A histidine sits on one of the helices that make up this binding site, among small alanines and glycines, exposed leucines and clusters of charge. It belongs to the target, an HPt domain-containing protein from Thermus thermophilus. Every structure and outcome here is a computational prediction, and nothing comes from an assay.

Target sequence: MGTRLRKDLSRSRSALMRALKRAEQALEAKDDATALKAGHTIAALAGAILKMVEVVSLEDRIQELEARVKELASARMGPGRKTA

The starting binder, a 69-residue minibinder with two helices joined by a loop: MSDREIIRELRELQERLQQQAGSAEELARVLKEAPEDEEEKEEVEEAVAIIMRVMVYLRERARRLEEEE

Modelled complex:
């Protein structure tokens, strides 16, 4: 959850994915040092993208669990004494 | 940088990417349980595909350098 956080992460992921694709093209460089730098860049970008997805997924699951606990607590407590 | 050093770094990078691919596959399994995370699932799958392509490419490049040795 967190609409602002999800929106910011989505924008960042899109930018990182574009950078990842650009770095993949640099792997074809004839110069081995350039290809290695592109490889390290790819690893860093992939890690950042995966971590961002993980954070969003965990936050969503925590919010679902909190909602379930709240529903169970409400059902068990009830509105108090029965007044019909 | 010598050819042997380049080959070593390519192999280390391949190992790092292998670990990331494993982590990405685990994350993809978690995302299957939350269908509303379709966008995130697609991003993970695309990242895995890129990682796999890169690992194949790096292995091939390292092998060519070894043959020139």
């Amino acid at each position: 959850m967190g609409t602002r956080l999800r929106k910011d992460l989505s924008r960042s992921r899109s930018a990182l994915m574009r950078a990842l694709k650009r770095a993949e093209q640099a792997l074809e460089a004839k110069d081995d040092a350039t290809a290695l730098k592109a490889g390290h860049t790819i690893a860093a970008l992939a890690g950042a993208i995966l971590k961002m997805v993980e954070v969003v997924s965990l936050e969503d699951r925590i919010q679902e669990l909190e909602a379930r606990v709240k529903e169970l607590a409400s059902a068990r407590m009830g509105p108090g004494r029965k007044t019909a | 940088m010598s050819d042997r050093e380049i080959i070593r770094e390519l192999r280390e990078l391949q190992e790092r990417l292998q670990q990331q691919a494993g982590s990405a596959e685990e994350l993809a399994r978690v995302l299957k349980e939350a269908p509303e995370d379709e966008e995130e699932k697609e991003e993970v799958e695309e990242a895995v595909a890129i990682i796999m392509r890169v690992m194949v490419y790096l292995r091939e490049r390292a092998r060519r350098l070894e043959e020139e040795e």

Each design is compared with the parent sequence, meaning the best one so far. Mutated positions are always the binder's, and the target's residues are marked as such.

Does binding survive L to A at position 17 and Y to N at position 57 intact?

Prediction: No, it weakens. In the parent sequence, L17 rests on target A43, while Y57 lies against target L27 and hydrogen bonds to its backbone. Both replacements are smaller and probably cover less surface, though the design has no reliable pose to confirm this.

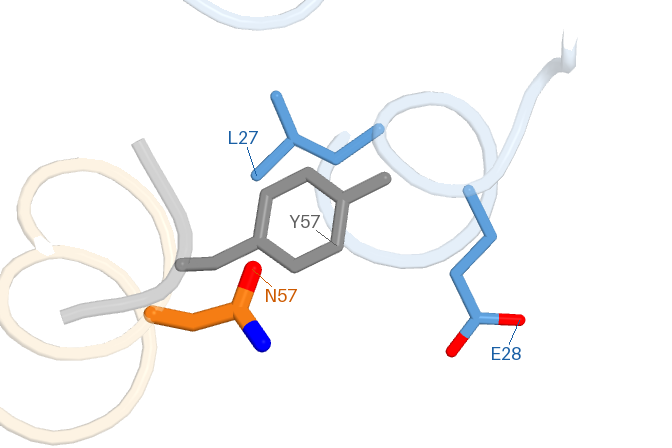
Y to N at position 57, laid onto the parent's pose near target L27 and E28, with the old side chain gray, the new one orange and the target's residues blue. These views use one predicted model apiece and draw its polar contacts as dashes; the text follows the consensus of the predictions, so the two can differ.

Could you tell me whether E to D at position 9 and A to L at position 34 improve affinity?

Prediction: No, affinity drops sharply. E9 leans on target L36, and A34, in the loop, only grazes target R61. Aspartate shortens the reach and leucine brings a greasy group near charged residues, but with no dependable pose, either explanation is a guess.

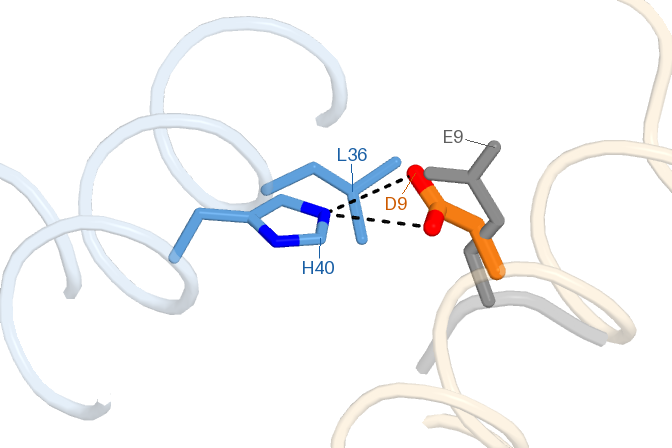
E to D at position 9, with target L36 and H40.

I only have budget for variants that improve binding. Do E to F at position 33 and R to Y at position 53 qualify?

Prediction: They don't; binding falls steeply. E33 has no consistent target contact, whereas R53 forms a salt bridge with target E24. Tyrosine cannot supply that charge pairing, but the new pose is too uncertain to show which aromatic ring does the harm.

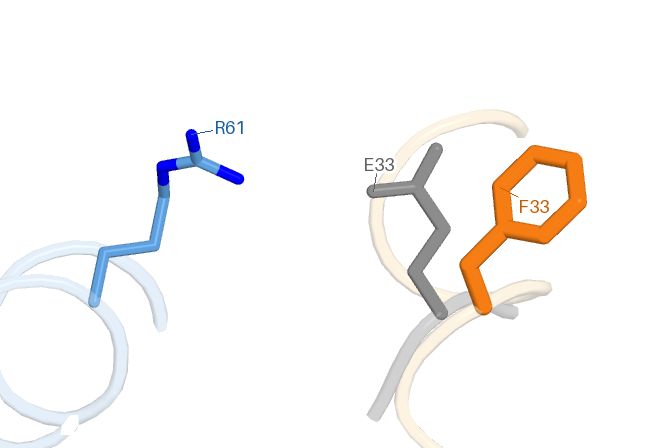
E to F at position 33, with target R61.

Does binding hold up under I to D at position 50 and R to H at position 61?

Prediction: No, it weakens greatly, and no trustworthy pose emerges. I50 sits against target L20, an unwelcoming spot for a charge. Binder R61 hydrogen bonds to the backbone of target L27, A29 and K30 and pairs with target D32. Histidine, shorter and mostly neutral, is unlikely to reproduce that network.

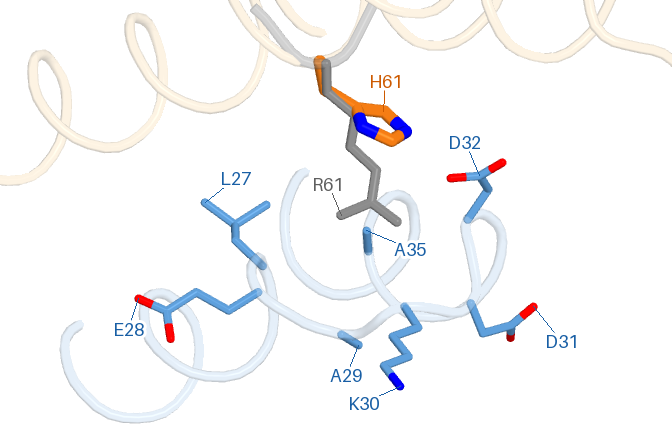
R to H at position 61, laid onto the parent's pose near target L27 through D32 and A35.

Would you tell me whether L to V at position 10 and V to Y at position 44 raise affinity?

Prediction: No, affinity drops. L10 contacts target L36, and V44 nestles against target L50 and V53. Tyrosine may be too bulky for that patch, although the design cannot be placed with confidence.

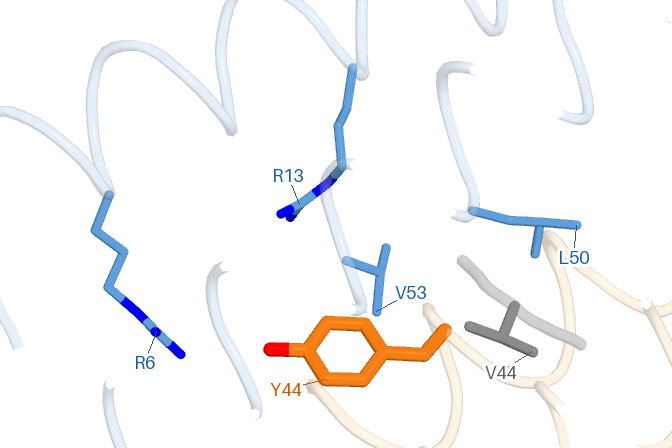
V to Y at position 44, laid onto the parent's pose near target R6, R13, L50 and V53.

If only gains in binding count, do I to L at position 6 and A to R at position 34 qualify?

Prediction: They qualify; binding goes up a great deal. L6 keeps isoleucine's contact with target D32 and adds target L36. Where alanine hardly reached the target, R34 forms salt bridges with target D60 and E64, despite lying against the like charge of target R61. Binder L31 also settles onto target V53. The charge pairing is a plausible reason, though neither mutation is tested alone. Both enter the parent sequence.

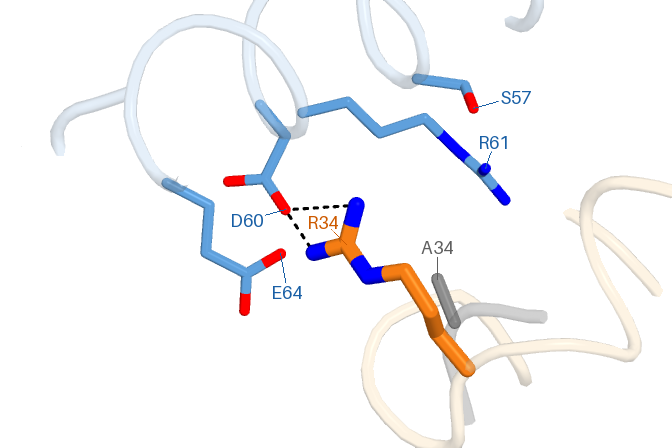
A to R at position 34, with target S57, D60, R61 and E64.

Does binding come through L to M at position 31 and R to F at position 53 intact?

Prediction: No, it is much weaker. The mutations alter the contact with target V53 and remove the charge facing target E24. A ring at position 53 again accompanies an unreliable pose, but again it shares the design with another mutation.

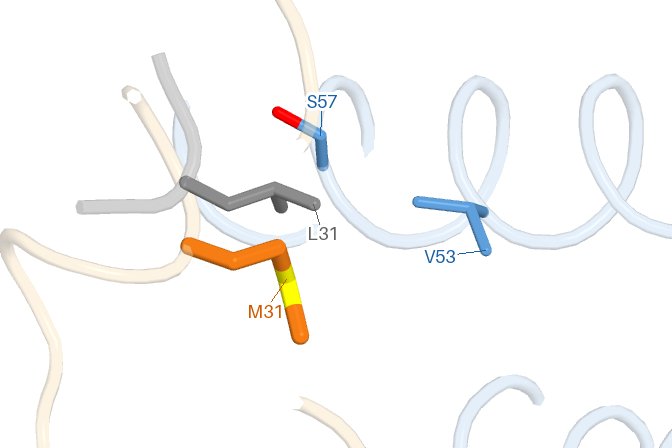
L to M at position 31, with target V53 and S57.

Can you say whether L to M at position 31 and L to V at position 65 improve affinity?

Prediction: No, affinity falls a long way. M31 still meets target V53, but the shorter V65 loses leucine's hold on target D32. The backbone hydrogen bond from binder V30 to target R61 also disappears, suggesting a looser fit at both ends of the interface.

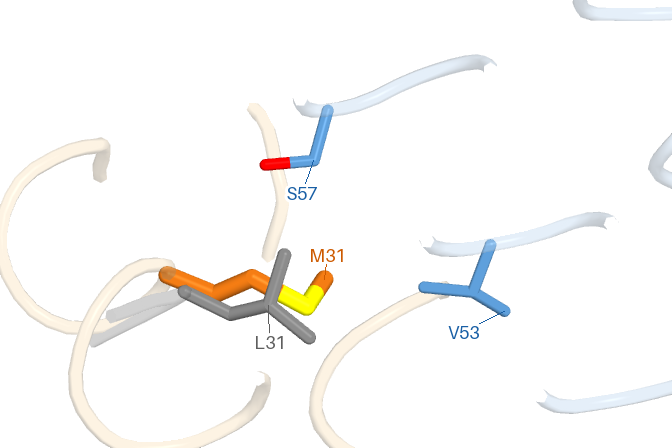
L to M at position 31, beside target V53 and S57.

My budget covers only improved binding. Do L to I at position 6 and E to F at position 39 qualify?

Prediction: They don't; binding goes far down. I6 touches target D32 and L36 just as leucine does. F39, however, gives up glutamate's hydrogen bond to target S10 and only brushes target R6 and R13, and binder E33 loses a salt bridge to target R61. A ring probably suits this polar patch poorly.

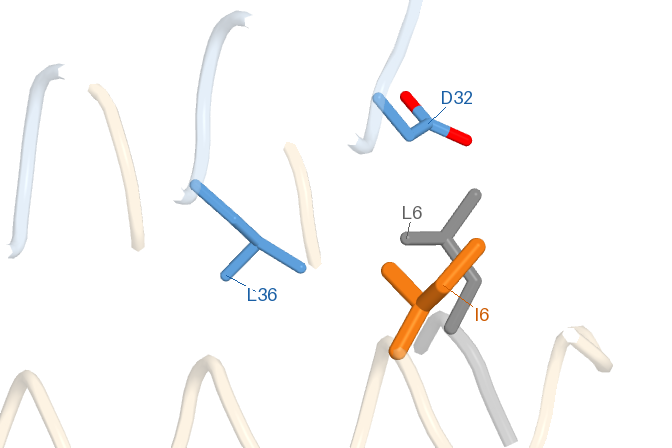
L to I at position 6, with target D32 and L36.

Does binding survive L to S at position 10 and V to S at position 54 intact?

Prediction: Yes, and it improves. S10 keeps only a faint contact with target L36, and S54 stays on target I42 but lets go of target L27. Binder L58 now meets target L27, Y57 reaches target E28, and L6 moves from target L36 to A33. Smaller side chains may let the helices settle differently, though the contacts do not fully explain the gain. Both serines join the parent sequence.

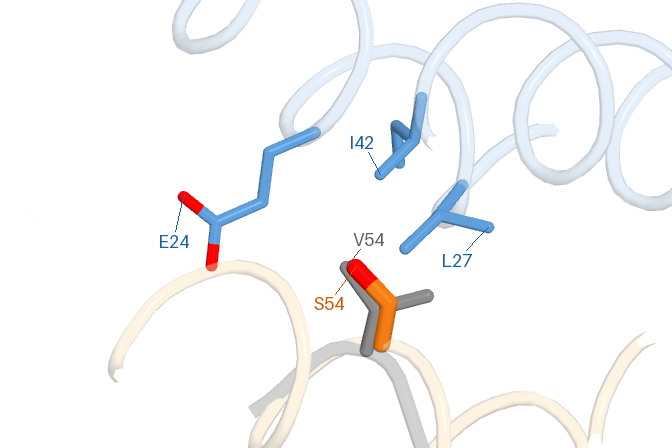
V to S at position 54, with target E24, L27 and I42.

Please tell me, do L to M at position 31 and L to Y at position 58 improve affinity?

Prediction: No, affinity drops heavily. M31 stays on target V53. Y58 keeps target L27 and adds hydrogen bonds to the backbone of target A35 and G39. Elsewhere, binder L27 leaves target E54 and binder E33 parts from target R61. New hydrogen bonds need not mean a better fit, and the contacts leave the size of this loss unexplained.

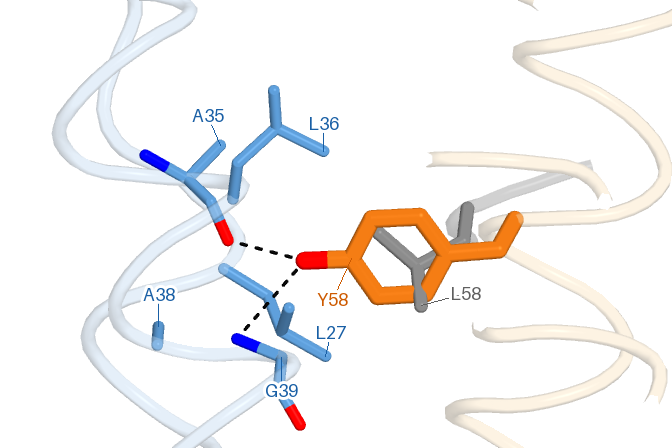
L to Y at position 58, with target L27, A35, L36, A38 and G39.

With room only for better binders, do R to Q at position 34 and E to I at position 36 qualify?

Prediction: They don't; binding goes down sharply. Q34 trades the salt bridges to target D60 and E64 for a hydrogen bond to target S57. I36 removes a like charge near target E64 but finds no lasting contact. The pose shifts, and binder V44 leaves target L50. This fits a role for R34 as an anchor, without isolating it.

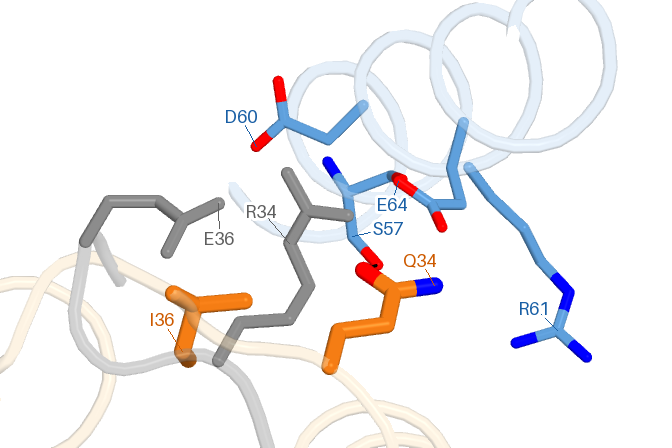
R to Q at position 34 and E to I at position 36, with target S57, D60, R61 and E64.

Does binding withstand S to R at position 10 and R to Q at position 16?

Prediction: No, it weakens. R10 merely skims target D32 and L36, adding length without a salt bridge. Q16 retains little of arginine's packing against target A43, and binder L6 slips off target D32. The lost packing may account for the decline.

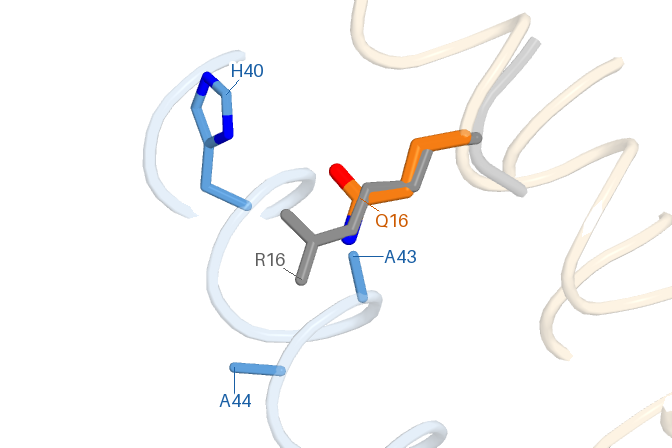
R to Q at position 16, with target H40, A43 and A44.

Could you tell me whether L to M at position 6 and R to M at position 53 improve affinity?

Prediction: No, affinity is about steady. M6 keeps target D32 and A33 and adds target L36. M53 gives up the salt bridge to target E24, while binder Y57 gains a hydrogen bond to target E28. Gains may offset losses, so that salt bridge appears dispensable here. The parent sequence stays.

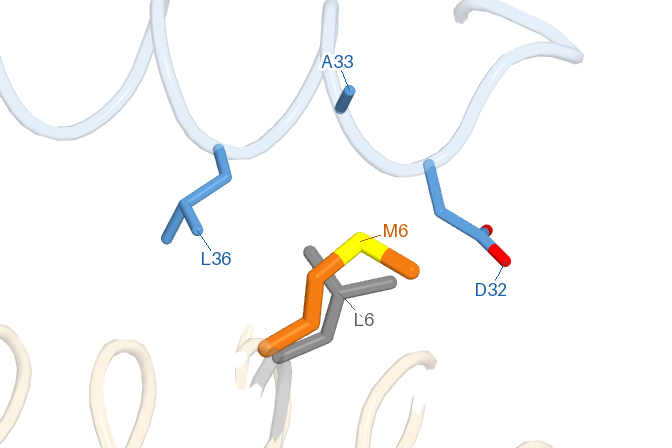
L to M at position 6, with target D32, A33 and L36.

I can only fund gains in binding. Do L to D at position 31 and L to I at position 65 qualify?

Prediction: They don't; binding is far lower. I65 preserves the contact with target D32, but D31 scarcely reaches target V53 and S57, and binder V44 loses target L50. A short, charged side chain is probably a poor cover for this nonpolar patch.

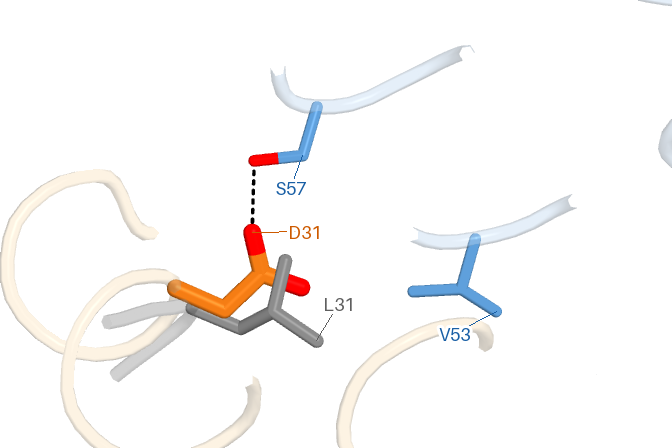
L to D at position 31, with target V53 and S57.

Does binding survive E to D at position 43 and I to L at position 51 intact?

Prediction: Yes, and it improves. D43 keeps the salt bridge to target R13 and adds contact with target M17. L51 rests on target A46, as isoleucine does, and binder E36 gains a backbone hydrogen bond to target R6. These conservative mutations may refine the fit, and both are kept.

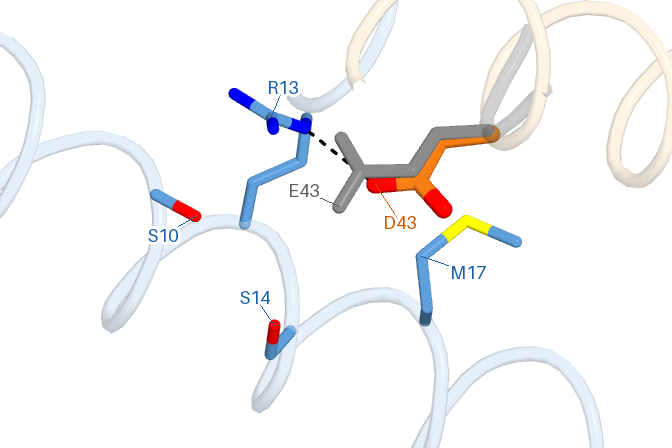
E to D at position 43, with target S10, R13, S14 and M17.

This last design is the best overall, with a confidently modelled interface and far better predicted binding than the start. It carries the mutations to L6, S10, R34, D43, L51 and S54.

Final sequence: MSDRELIRESRELQERLQQQAGSAEELARVLKERPEDEEEKEDVEEAVAILMRSMVYLRERARRLEEEE

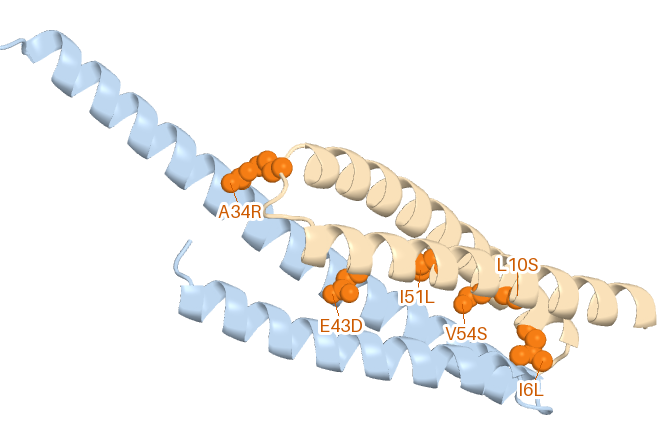
The final complex, with the target pale blue, the binder pale orange and the side chains that differ from the start as orange spheres.

The predictions favor a binder with aliphatic packing and matched charges, though paired mutations leave each position's share uncertain. Binder L31 and V44 cover target V53, L17 meets target A43, I50 meets target L20, and L51 meets target A46. Binder Y57 and L58 lie on target L27, with L6 and L65 against target D32. Small serines are accommodated at positions 10 and 54.

For charge, the predictions favor arginine at position 34 facing target D60, and at position 61 reaching target D32 and the nearby loop backbone. Acidic residues at binder positions 37, 40 and 43 suit target R6 and R13. They disfavor designs with rings at binder positions 33, 39, 44, 53 or 58, aspartate at 31 or 50, methionine at 31, or shorter replacements for binder R34 and R61.